# Fitting a helical minibinder to a sheet and a helix

How do you cover a surface where oily side chains lie beside charged ones? Burying the hydrophobic parts pays, but stranding a charge without water or a partner costs. That is the problem posed by this site on a transposase-like protein from Lactobacillales, which spans a beta sheet, its loops and a neighboring helix. All structures and binding effects here come from computation, and none has been measured.

Target sequence: MTMQKHSSELNYARSSVYSLRYHLILVTKYRRDVLIGDIKTELEELLKSMTEQFSGKIIEINIMPDHVHMLIDASPKHSISSMMKGYKGVSARMLFMHHPEIKEKLCGGHLWQPSYFACTVSERSEDMIREYIIKQKKSKGKI

Starting binder, 64 residues in three helices: MIDKKLTKFIISRIQEAETYSEALDRFLEVQEELEDSDLSPEEFREYSQTAAIAFWFRIKELSQ

In each round, a script makes one or more swaps in the template, the best binder so far.

## The sheet and its bordering loops

Round 1 tries Leu24Ile, Asp25Leu and Leu28Tyr in helix 2. Leu24 rests against the target's Val27, Arg31 and His67. Asp25 forms a salt bridge with that arginine, which Leu28 only grazes. Predicted affinity decreases sharply, and the model cannot place the binder reliably. Leaving the arginine without a polar partner may contribute.

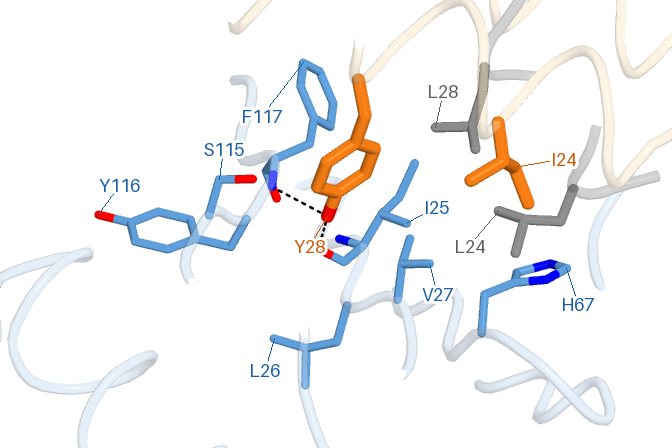
Leu24Ile and Leu28Tyr near target Val27, His67 and Phe117, with old side chains gray, new ones orange and target residues blue. Here and below, any dashes link polar atoms that lie close in one sampled model; the text goes by what most predictions agree on, which may be fewer bonds.

Round 2 makes a single swap in helix 3, Ile59Phe, where isoleucine meets the target's Asn62, Met64 and His67. The result is a poorer predicted binder, with no dependable placement. The ring may be too bulky here.

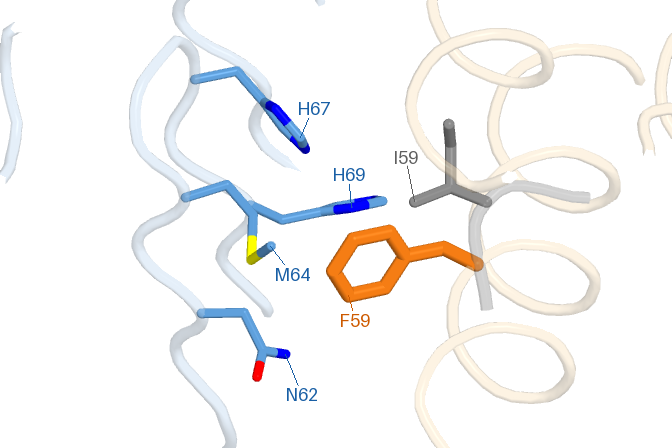
Ile59Phe beside target Asn62, Met64, His67 and His69.

Round 3 combines Asp25Lys, Phe27His and Arg45Glu. Asp25 pairs with target Arg31, Phe27 covers target Ile25 and Phe117, and Arg45 brushes target Thr120. Predicted affinity decreases, and the complex is unresolved. Charge repulsion from the arginine and a more polar ring on an oily patch are both plausible causes.

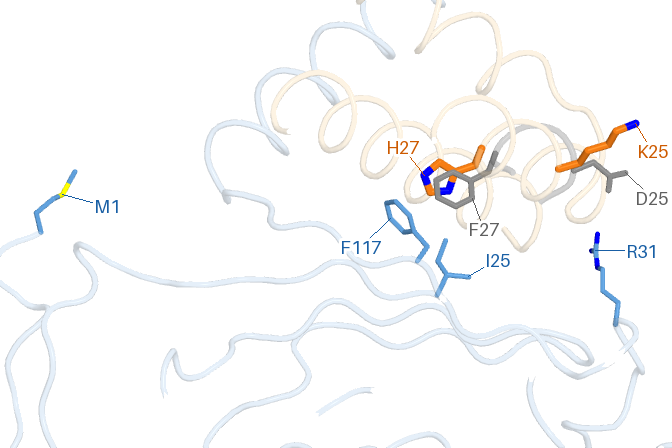
Phe27His and Asp25Lys with target Ile25, Arg31 and Phe117.

Round 4 brings Gln31Met, Gln49Asn and Trp56Asn. Gln31 touches target Phe117, Gln49 hydrogen-bonds to target Ser125 and the Thr120 backbone, and Trp56 spreads over the target's sheet around His23, Glu60 and His69. Predicted affinity holds about steady, so the template stays. Met31 keeps its contact and Asn49 loses the hydrogen bonds, while Asn56 makes new ones to Glu60 and His69, perhaps offsetting the missing ring.

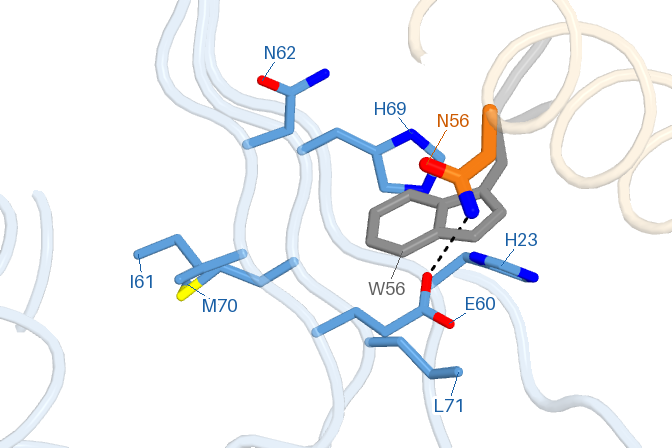
Trp56Asn over target His23, Glu60, His69 and Leu71.

## The binder's N-terminus and the target's loops

Round 5 tests Ile2Leu, at a position with no lasting target contact. By the model, binding is about as likely as before, and the swap is dropped. Leucine also stays clear of the target.

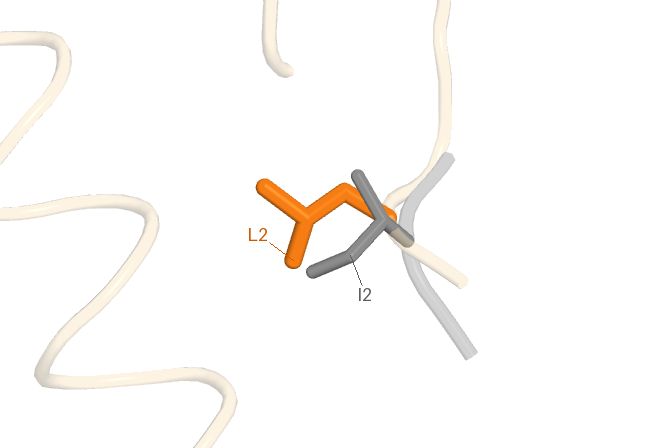
Ile2Leu, with no target residue near enough to draw.

Round 6 tries Ser21Lys, replacing a serine that hydrogen-bonds to target Arg31. Predicted affinity increases, and this becomes the template. Lysine keeps backbone hydrogen bonding with Arg31 and reaches the target's Asp33 and Asp66 to form salt bridges. That acidic pair probably outweighs the arginine's nearby positive charge.

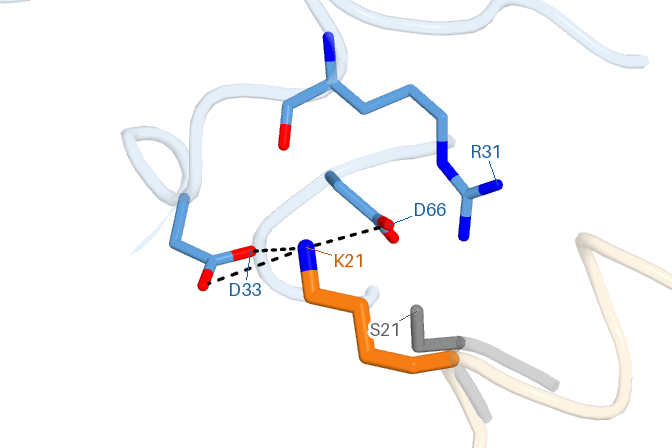
Ser21Lys among target Arg31, Asp33 and Asp66.

## Along the binder's third helix

Round 7 combines Gln49Val, Trp56Leu and Arg58Trp. Gln49 hydrogen-bonds to target Thr120 and Ser125, Trp56 covers the sheet, and Arg58 sits near the like-charged target Lys137. The variant is much less likely to bind, by the model, which finds no convincing arrangement. Valine and leucine cannot make side-chain hydrogen bonds, but no single swap can be blamed.

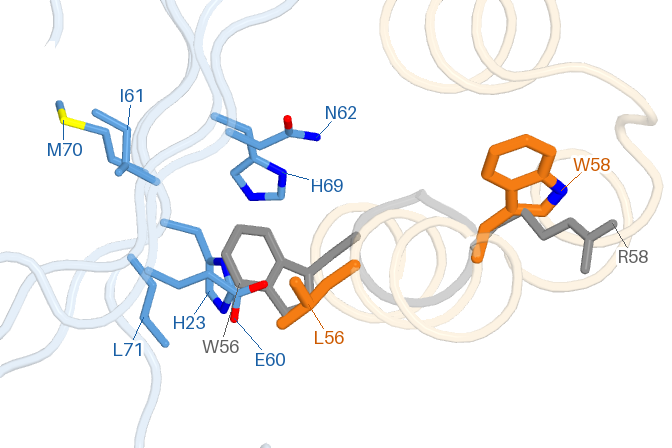
Trp56Leu and Arg58Trp, with target His23, Glu60 and His69.

Round 8 returns to Ile59Phe on the new template, where isoleucine touches target Met64. Predicted affinity decreases. The ring adds contacts with target Asn62 and His67, but the binder's Tyr20 loses its hydrogen bond to target Asp33 and its contact with Asp66. The extra bulk seems to disturb a neighbor.

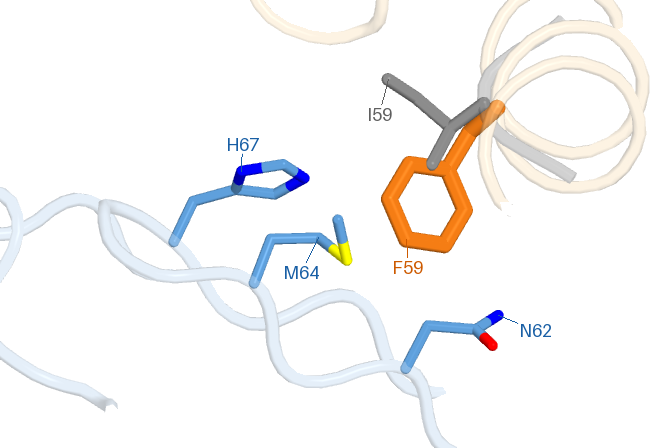
Ile59Phe against target Asn62, Met64 and His67.

Round 9 tries Asp25Ser, Thr50Leu and Ala52Ile. Asp25 pairs with target Arg31, Thr50 scarcely reaches target Ile129, and Ala52 meets target His23 and Phe117. This is a far better predicted binder, and all three swaps enter the template. Ser25 hydrogen-bonds to Arg31, Leu50 settles against Ile129, and Ile52 reaches the target's His23, Ile25, Ala118 and Cys119. Larger aliphatic side chains probably fill spare room, though the credit belongs to the trio.

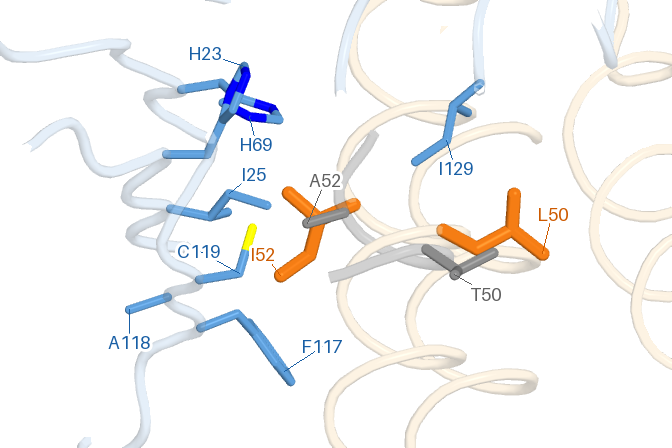
Ala52Ile and Thr50Leu with target His23, Ile25, Cys119 and Ile129.

## The N-terminus and the face of the sheet

Round 10 repeats Ile2Leu, with the isoleucine still away from the target. Predicted affinity is essentially unchanged, and the template stands. Leucine again finds no steady partner.

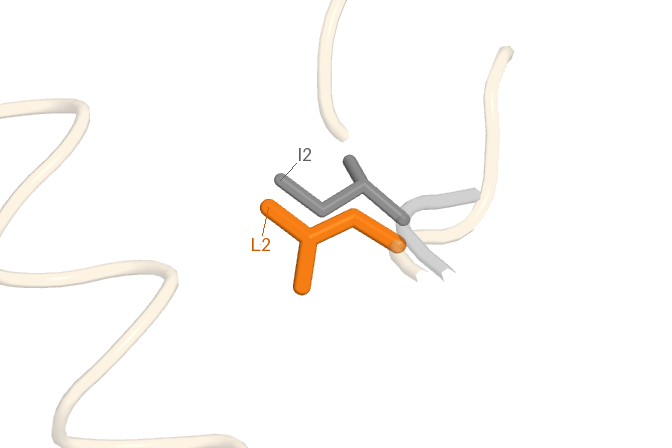
Ile2Leu, with no target residue within drawing range.

Round 11 tests Phe55Trp, where phenylalanine lies against target Ile25 and His67. Predicted affinity decreases steeply. Tryptophan keeps both contacts and adds target His69, but the binder's Phe27 loses touch with target Ile25. Crowding between the binder's rings is one possible explanation.

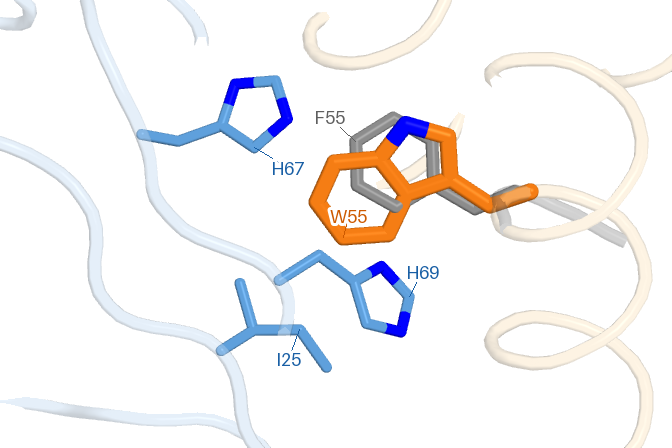
Phe55Trp against target Ile25, His67 and His69.

Round 12 brings Met1Gly, Ile11Leu and Trp56Tyr. Met1 has no steady contact, and Ile11 meets target Tyr132, Ile133 and Gln136. Trp56 covers the sheet and, in this template, hydrogen-bonds to target Glu126. The model rates the variant less likely to bind. Gly1 stays free and Leu11 keeps the same partners, while Tyr56 hydrogen-bonds to target Glu60 and gives up Asn62, Leu71 and Glu126. That lost reach may matter, although Asn56 was tolerated in round 4.

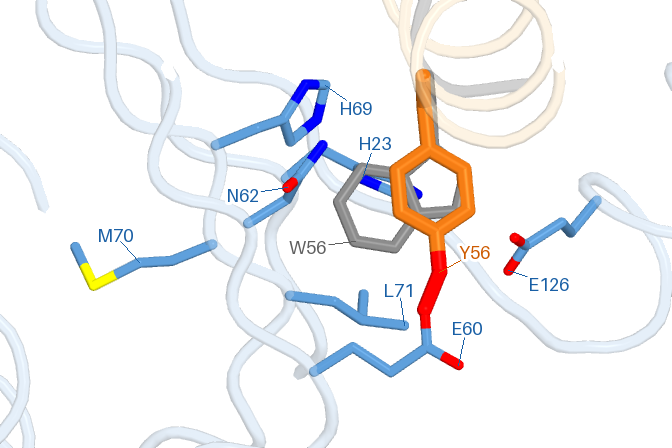
Trp56Tyr with target His23, Glu60, His69 and Glu126.

Round 13 joins Ile11Leu and Trp56Tyr with Ile59Phe. Ile11 and Trp56 start as in the previous round, and Ile59 touches target Met64 and His67. Out comes a poorer predicted binder. Leu11 and Tyr56 behave as before, Phe59 adds target Asn62, and the binder's Tyr20 again loses its hydrogen bond to target Asp33. The recurrence suggests that Phe59 unsettles this loop contact.

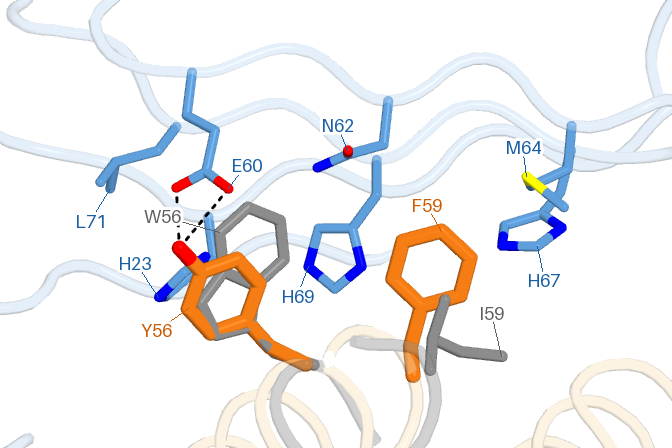
Trp56Tyr and Ile59Phe near target Glu60, Asn62, Met64 and His67.

## The polar rim

Round 14 tries Tyr20Phe, Leu24Phe and Lys60Arg. Tyr20 hydrogen-bonds to target Asp33, Leu24 contacts target Val27, Arg31 and His67, and Lys60 pairs with target Glu60. Predicted affinity decreases greatly. Phe20 retains only target Met64, Phe24 spreads to target Ile25 and Asp66, and the binder's Lys21 loses its hydrogen bonds to Arg31. Arg60 keeps the salt bridge but nears target Arg130. The weakened loop network is a likely contributor.

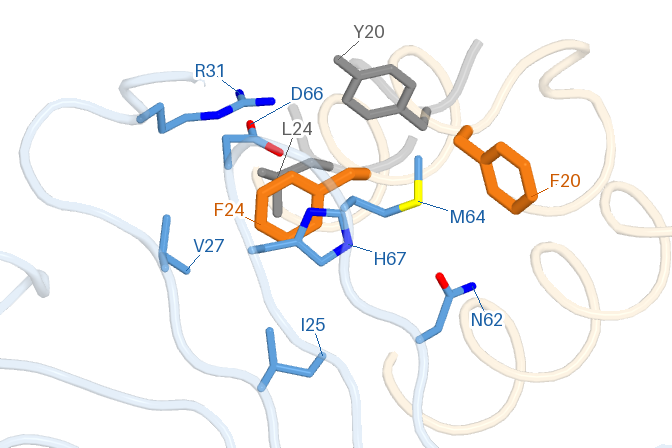
Leu24Phe and Tyr20Phe near target Val27, Arg31, Met64 and Asp66.

Round 15 combines Gln15Glu, Leu28Pro and Lys60Gln. Gln15 hydrogen-bonds to target Lys137, Leu28 touches target Phe117, and Lys60 pairs with target Glu60. Binding becomes far less likely, by the model, and no trustworthy complex emerges. Proline may break helix 2, and glutamine cannot keep a salt bridge.

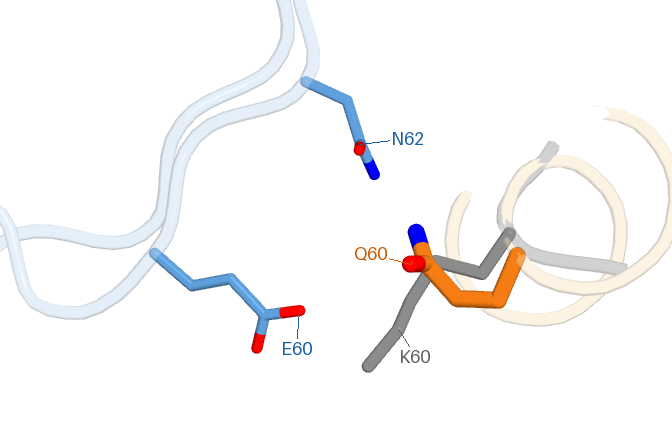
Lys60Gln near target Glu60 and Asn62, with the variant overlaid on the template's pose.

Round 16 tests Glu16Phe, Leu28Ile and Trp56Met. Glu16 forms a salt bridge with target Lys140, Leu28 meets target Phe117, and Trp56 links the sheet to target Glu126. The variant is a much poorer predicted binder. Phe16 finds no lasting partner, Ile28 keeps its contact, and Met56 holds only target His23 and His69. Lost polar interactions and thinner coverage could both play a part.

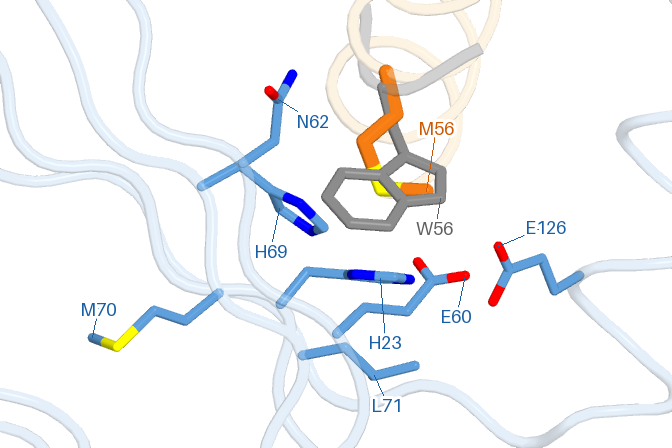
Trp56Met with target His23, Glu60, His69 and Glu126.

Round 17 brings Lys4Leu, Gln49Lys and Glu61Pro. Lys4 skims target Tyr132, Gln49 hydrogen-bonds to the target's Thr120 backbone, and Glu61 pairs with target Lys137. Predicted affinity decreases sharply, leaving the binder's position uncertain. Proline removes an acidic partner and may distort helix 3, while lysine may fit poorly beside target Cys119 and Ile129.

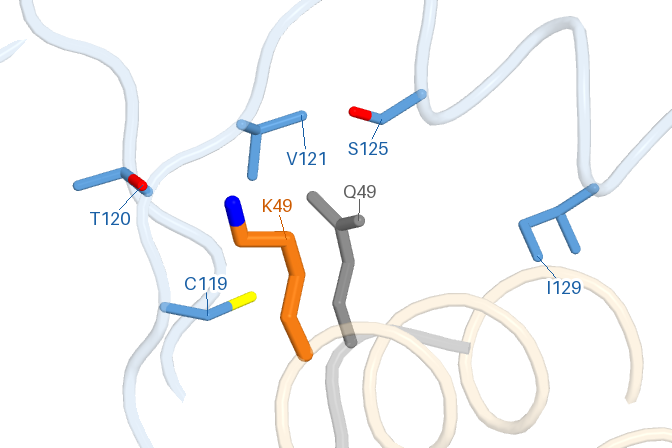
Gln49Lys near target Cys119, Thr120 and Ile129.

## What the target wants

The best design comes from round 9 and carries Ser21Lys, Asp25Ser, Thr50Leu and Ala52Ile. It is a far better predicted binder than the start, with a confidently modelled interface.

Its sequence: MIDKKLTKFIISRIQEAETYKEALSRFLEVQEELEDSDLSPEEFREYSQLAIIAFWFRIKELSQ

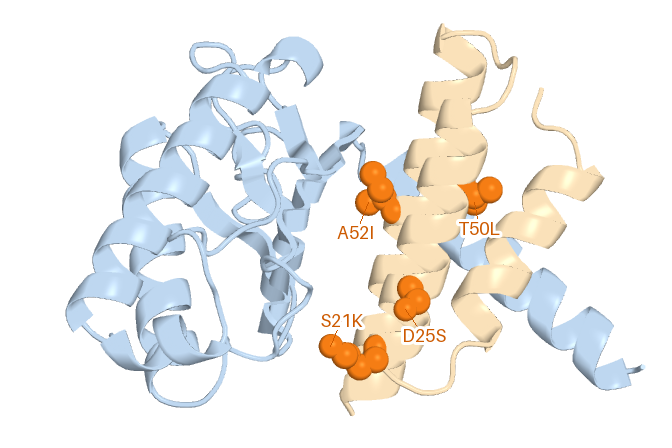
The whole final complex, with the target pale blue, the binder pale orange and side chains changed from the start as orange spheres.

The predictions favor a snug hydrophobic center. The binder's Phe27, Ile52 and Phe55 cover the sheet around target Ile25, flanked by Leu24 and Ile59, while Ile11, Leu50 and Ile53 meet the target's helix. Binder position 56 borders polar residues and appears to suit a side chain that can hydrogen-bond, with tryptophan retained.

At the rim, the predictions favor matched polar partners. The binder's Tyr20 and Lys21 serve the target's acidic loop residues, and Ser25 serves target Arg31. Binder Glu16, Lys60 and Glu61 pair with target Lys140, Glu60 and Lys137, respectively.

The clearest things to avoid are larger rings at binder positions 55 and 59, which add contacts yet lower predicted affinity. Helical prolines and the loss of Tyr20's hydroxyl also look risky, though they were tested only alongside other swaps.